User: The target is the invasion protein IalB from Bradyrhizobium, possibly just one domain of it. The starting binder is a nanobody. Numbering is sequential along each chain as shown.
Target: MMRENNAGGYMRANQVSVLAMMLFAGTVCAHAKDERQIVGSWIVSNNEDRFGKGGTFVAAVLDQNGGTALAVRCIEKDLSIAVIDSSQDPKPLKVGTAYVVKMRTDKEPIMTTAGKAIGDRLIQFDTQADMVRTIRKGRETAIRLENDNGVSRTLIFPTKGNMKALARVADECNLD
Starting nanobody: EVQLVESGGGLVQAGGSLRLSCVASGINVRIAFMAWYRQPPGNERDWVATILSDRINYADSVKGRFTVSRDNAKNTLYLQMNSLEPEDTATYYCWDILEDIWGQGTLVTVSS

Predicted starting complex, target first:
């Protein structure tokens, strides 16, 4: 008799999930919700879509101070890069605020794109596949965000483990 | 499907304490990418605290009084609020940043 009843209350759920998977192999696995993992510096969340829309595949890495994250996402086959800003900046972003985004991974050439606030803590980039390929190959990515008023911030993201962490994004959004 | 349910709000005297809970389903708080926000009556939503993996950041207005913690067994994120002031009166929300999912909120009223 095998059980893990002191590990936090999930033991009996295992018996139901296992039986469901064994009896109906074509269903979305109950384990889809448990795909959030740490891979090197990255937090990875991969959620399949049983009905073929392409699912949601996200990898995020914290900046050095832990108040900002760089997220690389493939959502229903749509590739995007975003910055999640939960730093001490006291005000939410005004949705629609435009940014000039400059990105440099290691010693690679600087890449420039546009960004836009799409939530009170979320800036999404106009994303090119080569930006993600570049992030995926390097060990550190710096992002500079410059708003309409010329105010800029530079954020530095250590990206250890990036090849494995971004593998599902790369596969699902056809980067290879 | 991801759901977040806050609880633990109520009426408390200034100087008192409350612990809010955010019970998650469909995600795992063990690797949290979550935040607490609050919306005072008649005002915009204010950031309170963020947990990104094992790093926690607090708004200056709550630093030293509020503490974020989690219980992996209960899949629950907590906000312990001490030394409460009338200015802390608000509806408190938890937010899962990666899935962009908000709870429905729990009301905290701090009377003088």
């Amino acid at each position: 008799m095998m059980r893990e009843n002191n590990a936090g209350g999930y033991m009996r759920a295992n018996q139901v999930s296992v039986l469901a998977m064994m009896l109906f192999a074509g269903t979305v696995c109950a384990h889809a919700k448990d795909e959030r993992q740490i891979v090197g510096s990255w937090i990875v969340s991969n959620n399949e879509d049983r009905f073929g829309k392409g699912g949601t595949f996200v990898a995020a890495v914290l900046d050095q101070n832990g108040g900002t994250a760089l997220a690389v996402r493939c959502i229903e086959k749509d590739l995007s890069i975003a910055v999640i800003d939960s730093s001490q900046d006291p005000k939410p972003l005004k949705v629609g605020t435009a940014y000039v985004v400059k990105m440099r991974t290691d010693k690679e050439p600087i890449m420039t794109t546009a960004g836009k606030a799409i939530g009170d803590r979320l800036i999404q980039f106009d994303t090119q596949a080569d930006m993600v390929r570049t992030i995926r190959k390097g060990r550190e990515t710096a992002i500079r965000l410059e708003n309409d008023n010329g105010v800029s911030r530079t954020l530095i993201f250590p990206t250890k483990g990036n090849m494995k962490a971004l593998a599902r994004v790369a596969d699902e959004c056809n980067l290879d | 499907e991801v759901q977040l349910v806050e609880s633990g709000g109520g009426l408390v005297q200034a100087g008192g304490s409350l612990r809010l809970s955010c019970v998650a389903s469909g995600i795992n708080v063990r690797i949290a990418f979550m935040a607490w926000y609050r919306q005072p009556p008649g005002n915009e939503r204010d950031w309170v605290a963020t947990i990104l993996s094992d790093r926690i950041n607090y708004a200056d207005s709550v630093k030293g009084r509020f503490t974020v913690s989690r219980d992996n067994a209960k899949n629950t994120l907590y906000l312990q609020m001490n030394s409460l002031e009338p200015e802390d009166t608000a509806t408190y929300y938890c937010w899962d940043i990666l899935e962009d999912i908000w709870g429905q909120g729990t009301l905290v009223t701090v009377s003088s």
What does the binding site look like?

Reply: It is a greasy patch with charged edges. Target strands supply Ile38, Ile43, Ala60, Leu62 and Ile84; Arg36 and Arg121 sit in loops nearby, and another loop, Asp63 to Gly67, offers exposed backbone. The structures and the binding effects here are all computer predictions, not measurements.

In the starting model, the binder's first loop (CDR1) lays Ile31 and Phe33 on the greasy patch. In CDR2, Leu52 touches the target's Leu62, while Arg55 and Asn57 hydrogen-bond to the backbone of the Asp63–Gly66 loop. In CDR3, Asp96 forms a salt bridge with the target's Arg36, Leu98 rests on that same arginine, Ile97 meets Ile84, and Glu99 hydrogen-bonds to Ser45 and Asn47. This design is the first baseline.

User: Take glycine 26 to glutamine with leucine 52 to histidine. How does that pair compare?

Reply: The mutant with Gln26 and His52 is predicted to bind about as well as the baseline, which stays unchanged. His52 keeps the contact with the target's Leu62 and adds Ile43, while residue 26 stays at the margin. The binder shifts, and its Trp47 loses the target's Arg121 as Trp95 gains Ile84. Such gains and losses may roughly cancel.

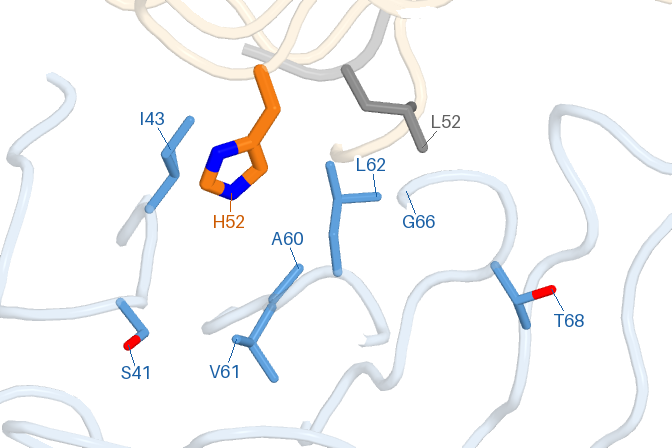
Leucine 52 to histidine, with the old side chain gray, the new one orange and target residues including Ile43 and Leu62 blue. Throughout, dashed lines are the polar contacts of just the one model drawn; some don't hold up in repeat predictions, and the text doesn't count them.

User: Keep glutamine at 26, but change leucine 52 to serine and arginine 55 to histidine?

Reply: That triple mutant comes out behind in the prediction, so the baseline stands. Leu52 touches the target's Leu62, and Arg55 hydrogen-bonds to the backbone of Asp63 and Gln64. The mutant has no reliable modelled placement, so its new contacts are unknown. Serine is small and polar, which probably suits a greasy neighbor poorly, but the replacements can't be separated.

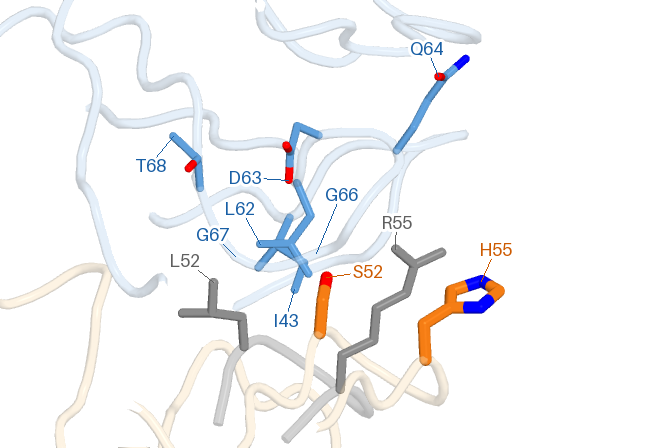
Leucine 52 to serine and arginine 55 to histidine, near the target's Leu62, Asp63, Gln64 and Gly66.

User: What about phenylalanine 33 to glycine, tyrosine 58 to leucine and aspartate 96 to glutamate, all together?

Reply: The predicted effect of these three replacements is negative, and none is kept. Phe33 covers the target's Ile43, Ala60, Leu62 and Ala69; glycine has no side chain to do so, a likely part of the loss. Glutamate retains the negative charge that Asp96 pairs with Arg36, but the model doesn't place this mutant securely, so whether the salt bridge survives is unclear.

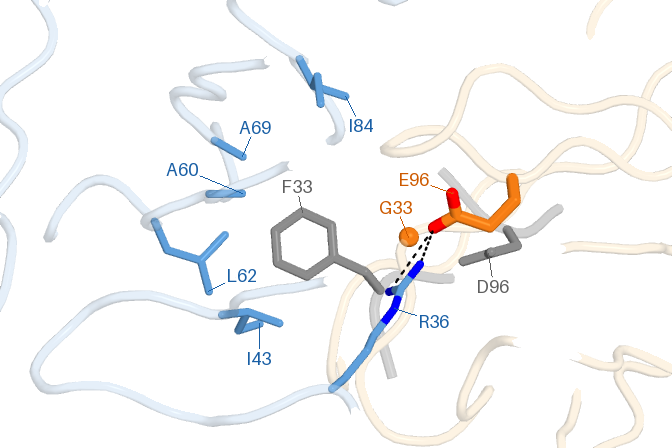
Phenylalanine 33 to glycine and aspartate 96 to glutamate, with the target's Arg36, Ile43, Ala60 and Leu62.

User: Now a single replacement: isoleucine 31 to arginine?

Reply: Arginine 31 is expected to hurt binding, and the baseline keeps isoleucine. Ile31 lies against the target's Arg36, Gln37, Ile38 and Ile43. Arginine would bring a positive charge close to the target's own Arg36, so repulsion is a plausible cause, although the mutant's pose is too uncertain to show it.

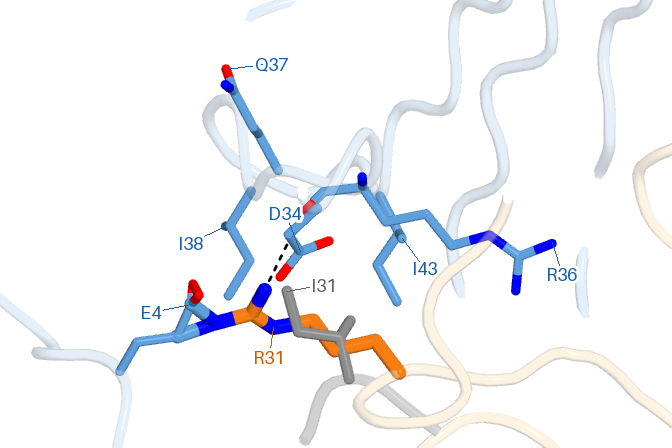
Isoleucine 31 to arginine, beside the target's Arg36, Gln37, Ile38 and Ile43.

User: And isoleucine 31 to serine, phenylalanine 33 to leucine and glutamate 99 to arginine?

Reply: This mutant is predicted to bind far worse, so all three are dropped. Two greasy residues on the patch change, and Glu99, which hydrogen-bonds to the target's Ser45 and Asn47, has its charge reversed. With the target's Arg36 nearby, that reversal may be costly, but nothing here isolates it, and the new contacts can't be read with confidence.

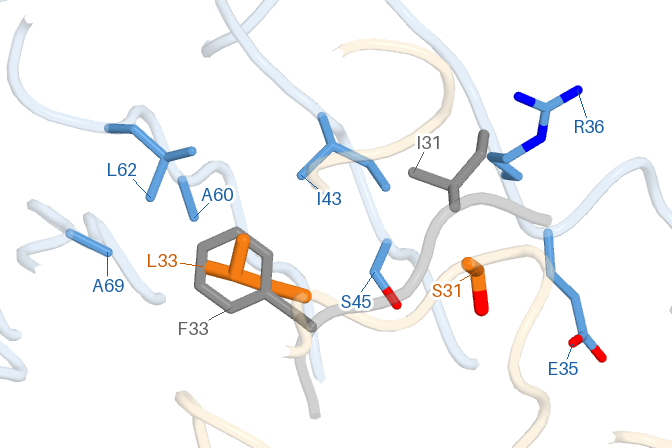
Isoleucine 31 to serine and phenylalanine 33 to leucine, with the target's Arg36, Ile43, Ala60 and Leu62.

User: Does arginine 31 fare differently if asparagine 28 also becomes glutamine?

Reply: With Gln28 and Arg31 together, the mutant again comes out behind in the prediction, and the baseline is unchanged. Asn28 has only marginal contact with the target's Asp34 and Arg36. The concern about placing Arg31 near Arg36 still applies, though once more no dependable pose exists to test it.

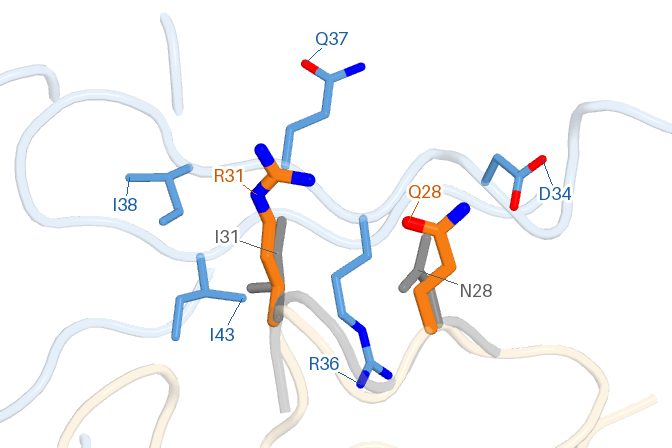
Asparagine 28 to glutamine and isoleucine 31 to arginine, laid onto the earlier design's pose near the target's Asp34, Arg36 and Ile38.

User: Moving to CDR3, what does leucine 98 to tyrosine do?

Reply: Tyrosine 98 is predicted to bind far worse, a large drop from one replacement, and leucine stays. In the baseline, Leu98 rests on the target's Arg36. Tyrosine is bulkier and may not fit the same space, but the modelling gives no trustworthy view of where it goes.

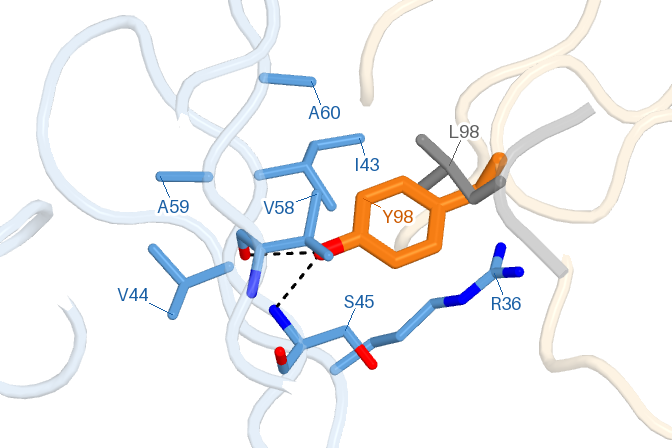
Leucine 98 to tyrosine, with the target's Arg36, Ile43, Val58 and Ala60.

User: Back in CDR1, how about asparagine 28 to threonine plus phenylalanine 33 to leucine?

Reply: There is no clear predicted change with Thr28 and Leu33, and the baseline is kept as it was. Thr28 makes firmer contact with the target's Arg36, while Leu33 holds Ile43 but gives up Ala60, Leu62 and Ala69. The smaller leucine reaches fewer residues, and the gain at 28 may offset that.

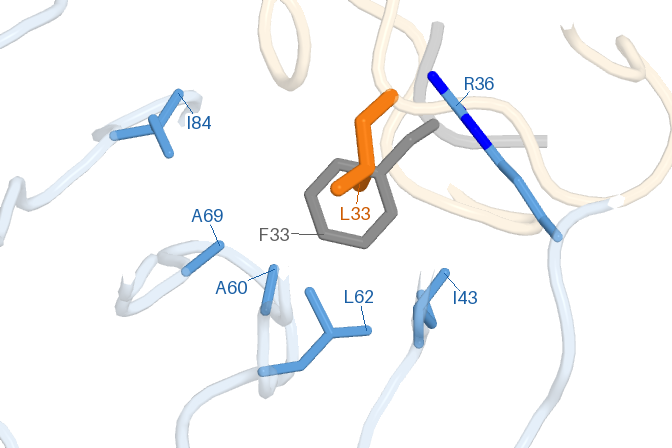
Phenylalanine 33 to leucine, with the target's Ile43, Ala60, Leu62 and Ala69.

User: Same leucine at 33, but with arginine 30 to glycine?

Reply: Gly30 with Leu33 is expected to hurt, so neither is carried forward. Arg30 has no lasting contact with the target, and the mutant's own contacts are unresolved. The contacts therefore don't explain the loss.

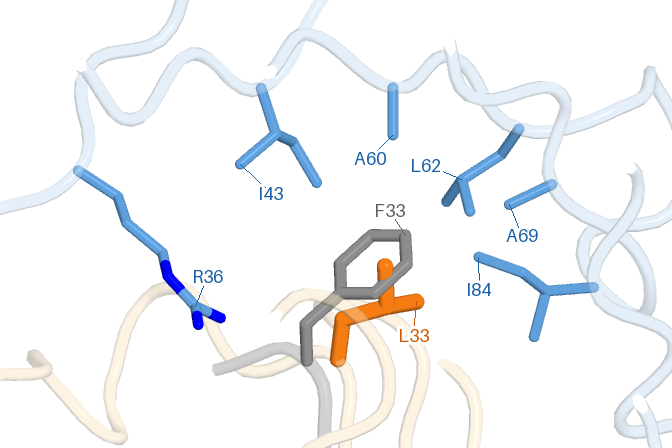
Phenylalanine 33 to leucine in the mutant with glycine 30, near the target's Arg36, Ile43 and Leu62.

User: Leucine 98 could also become something smaller. What about valine?

Reply: Valine 98 is predicted to bind worse, and leucine remains in the baseline. Valine is still greasy but shorter, so it may fill the space beside the target's Arg36 less well. That is only an inference, as this mutant lacks a settled pose.

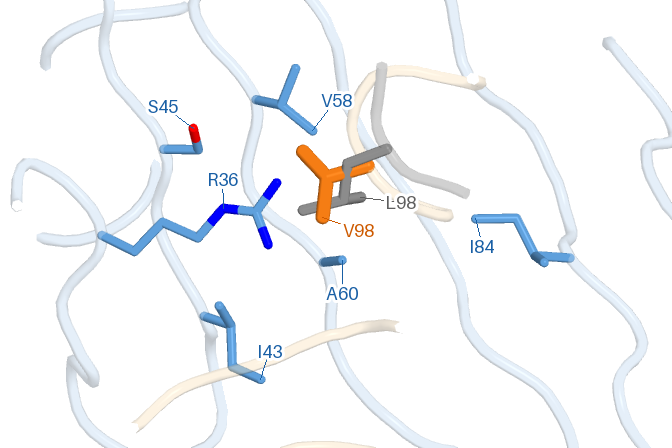
Leucine 98 to valine, with the target's Arg36, Ile43, Val58 and Ile84.

User: Next, isoleucine 31 to valine, phenylalanine 33 to leucine and asparagine 57 to tyrosine together?

Reply: The triple mutant comes out far ahead in the prediction and becomes the new baseline, with Val31, Leu33 and Tyr57. Val31 keeps the target's Arg36, and Leu33 keeps Ile43 and Leu62. Tyr57 trades the old hydrogen bond to Gly66's backbone for contact with Leu62, Asn65 and Gly66; its larger aromatic surface may help, though the three replacements can't be ranked.

The binder also shifts. Its Glu44 gains the target's Pro92, Glu99 loses its hydrogen bond to Ser45, and Arg55 now hydrogen-bonds to the backbone of Ser41.

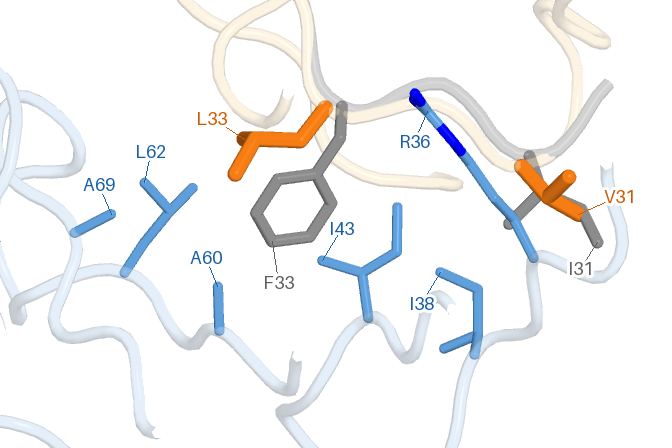
Isoleucine 31 to valine and phenylalanine 33 to leucine, with the old binder laid onto the new pose near the target's Arg36, Ile38, Ile43 and Leu62.

User: On that new baseline, try alanine 32 to glycine, arginine 55 to tyrosine and aspartate 100 to tyrosine?

Reply: These three replacements together are predicted to bind far worse, and all are discarded. Tyr100 gains hydrogen bonds to the target's Asp120 and to the backbone of Asp120 and Arg121. Tyr55, however, loses Arg55's contact and hydrogen bond at Ser41. That loss may outweigh the gain, but the trial doesn't isolate it.

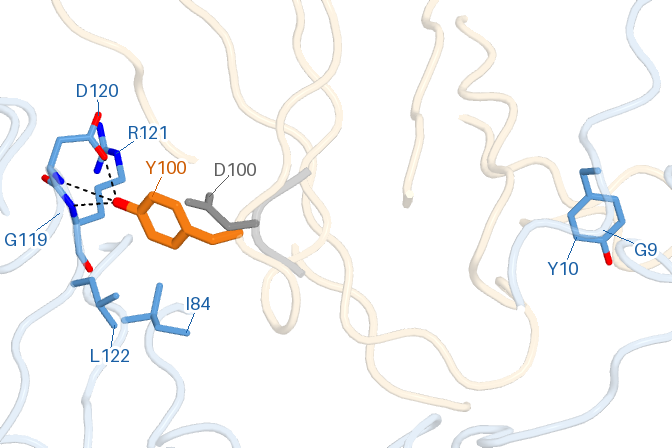
Aspartate 100 to tyrosine, with the target's Ile84, Asp120 and Arg121.

User: Glutamate 99 to lysine, on its own?

Reply: The predicted effect of lysine 99 is negative, so glutamate stays. In the current baseline, Glu99 forms a salt bridge with the target's Arg36; Lys99 pairs with Asp34 instead. Arg55 also loses its contacts with Ser41. A positive charge near Arg36 is probably unwelcome, and the new salt bridge doesn't appear to compensate.

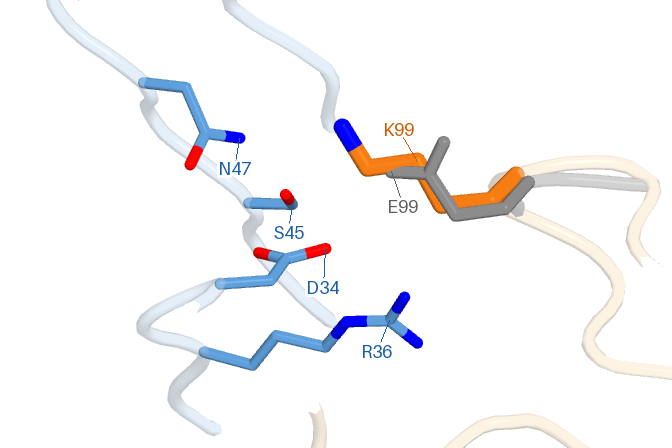
Glutamate 99 to lysine, with the target's Asp34, Arg36, Ser45 and Asn47.

User: What of alanine 32 to serine with methionine 34 to valine?

Reply: Ser32 and Val34 together are predicted to bind better, and both join the baseline. Neither gains a notable contact of its own: residue 32 stays at the edge of the target's Arg36 and Ile43, and residue 34 has no steady contact. Neighboring Val31 does pick up Gln37 and Ile38, so the benefit may be indirect.

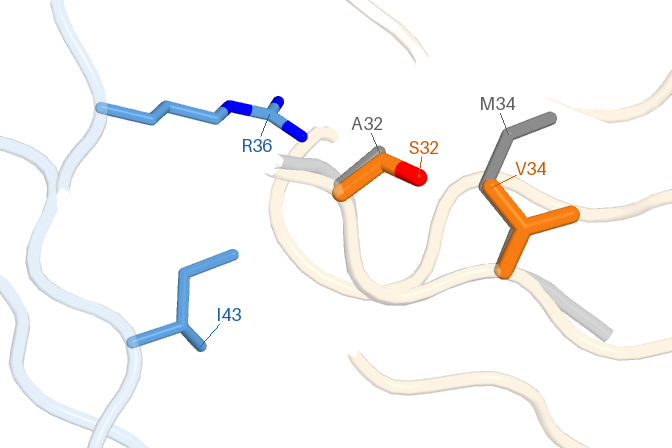
Alanine 32 to serine and methionine 34 to valine, with the target's Arg36 and Ile43.

User: And serine 53 to glycine in CDR2?

Reply: Glycine 53 comes out ahead in the prediction and is kept. Oddly, it nearly gives up Ser53's contact with the target's Ile38. The binder shifts, and its Arg45 no longer sits near the like-charged Arg121, but the Tyr100 and Lys99 mutants lost that closeness too and fared worse. The contacts don't explain this gain.

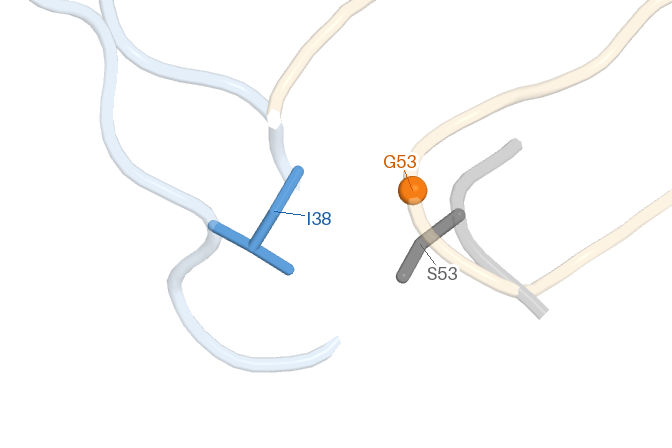
Serine 53 to glycine, beside the target's Ile38.

User: With the baseline changed this much, is leucine 98 to tyrosine any different?

Reply: Tyrosine 98 is again predicted to bind far worse, and leucine is retained. Leu98 now touches both the target's Arg36 and Ile43. Tyrosine's extra bulk remains a reasonable suspect, but its position can't be modelled with confidence here either.

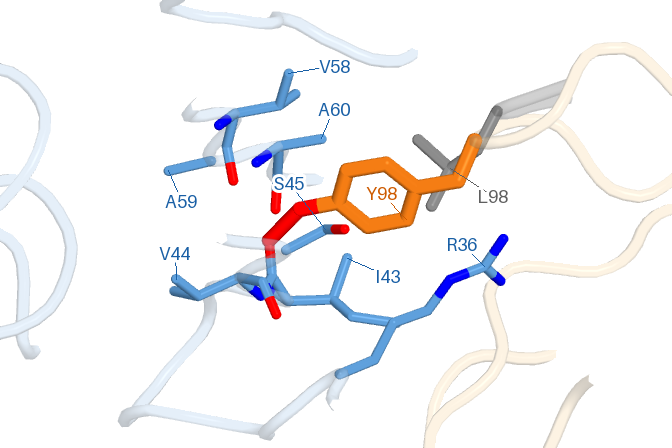
Leucine 98 to tyrosine in the later baseline, with the target's Arg36, Ile43, Val58 and Ala60.

User: Suppose leucine 52 and isoleucine 97 both become tyrosine?

Reply: The double tyrosine mutant falls far behind in the prediction, and neither replacement is adopted. Yet it gains contacts: Tyr52 reaches the target's Ile38, Ser41 and Trp42, and Tyr97 reaches Leu62, Ala69 and Ser86, with new hydrogen bonds from both. Meanwhile Arg55 loses Ser41 and Leu98 loses Ile43. The added bulk may disturb these neighbors, a reminder that more contacts need not mean better predicted binding.

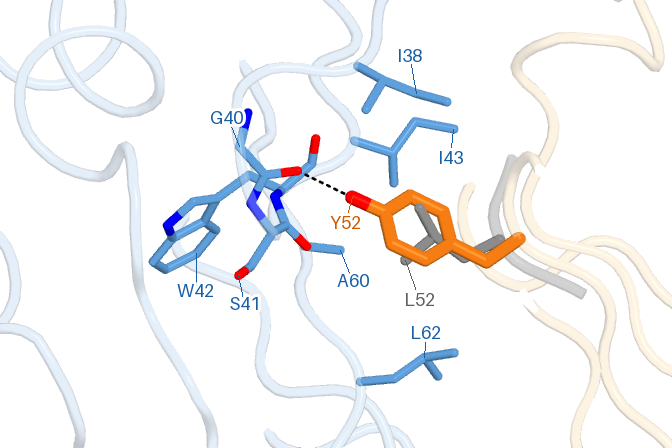
Leucine 52 to tyrosine, with the target's Ile38, Ser41, Trp42, Ile43 and Leu62.

User: And leucine 33 back to phenylalanine, with arginine 55 to serine?

Reply: Phe33 with Ser55 is predicted to bind far worse, so the baseline keeps Leu33 and Arg55. Phe33 regains the target's Ala60 and Ala69, while Ser55 loses the contact and hydrogen bond at Ser41. Serine is shorter and uncharged, so the loss at 55 may matter more, but the pair can't be split.

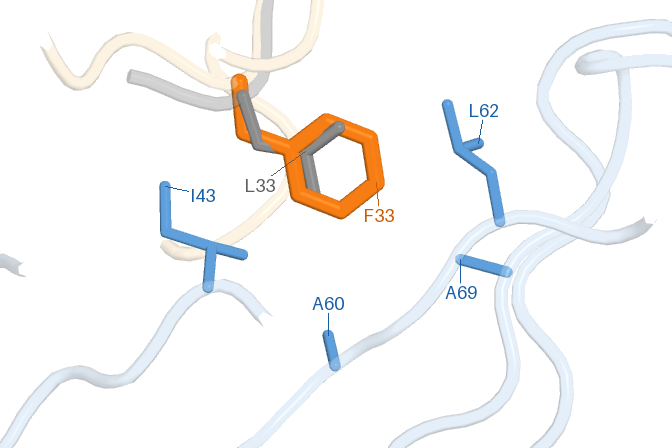
Leucine 33 to phenylalanine, with the target's Ile43, Ala60, Leu62 and Ala69.

User: Which design is best overall, then?

Reply: It is the baseline that gained glycine 53. It carries Val31, Ser32, Leu33, Val34, Gly53 and Tyr57, and is predicted to bind far better than the starting nanobody.
Final nanobody: EVQLVESGGGLVQAGGSLRLSCVASGINVRVSLVAWYRQPPGNERDWVATILGDRIYYADSVKGRFTVSRDNAKNTLYLQMNSLEPEDTATYYCWDILEDIWGQGTLVTVSS

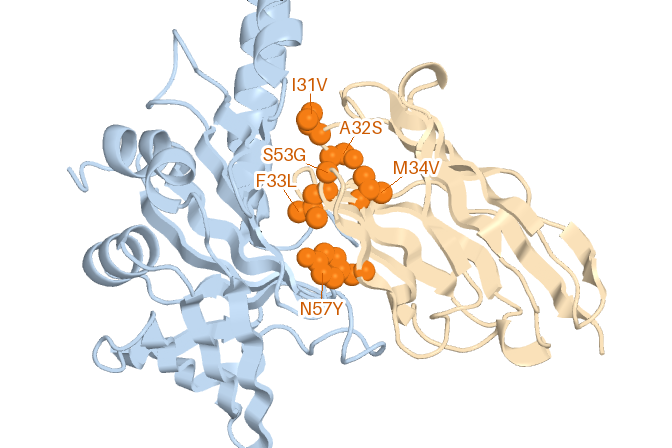
The whole final complex, with the target pale blue, the binder pale orange and the side chains that differ from the start shown as orange spheres.

User: So what does this target want from a binder?

Reply: The predictions favor a compact, greasy center with well-placed charges around it. At 31, valine works within the best combination, while arginine does worse even alone, so a positive charge facing the target's Arg36 is best avoided. At 33, leucine appears in the best design, but its results vary with its partners, and phenylalanine's own effect isn't isolated.

Position 98 gives the clearest lesson: keep leucine, since shorter valine and bulkier tyrosine both do worse alone. Leucine at 52 and isoleucine at 97 suit the greasy surface around the target's Ile43, Leu62 and Ile84. Histidine at 52 looks tolerable, whereas serine and tyrosine appear only in losing combinations.

For charge, the predictions favor a negative residue at 99, and Asp96 keeps its salt bridge with the target's Arg36 in the final model. Arginine 55 is worth keeping for Ser41, though every replacement there came with others. Tyrosine 57 is promising beside Leu62 and Gly66, but equally unisolated. Glycine at 53 is favored on its own, for reasons the contacts don't reveal. Above all, a new hydrogen bond or salt bridge is a poor bargain if it disturbs the contacts already in place.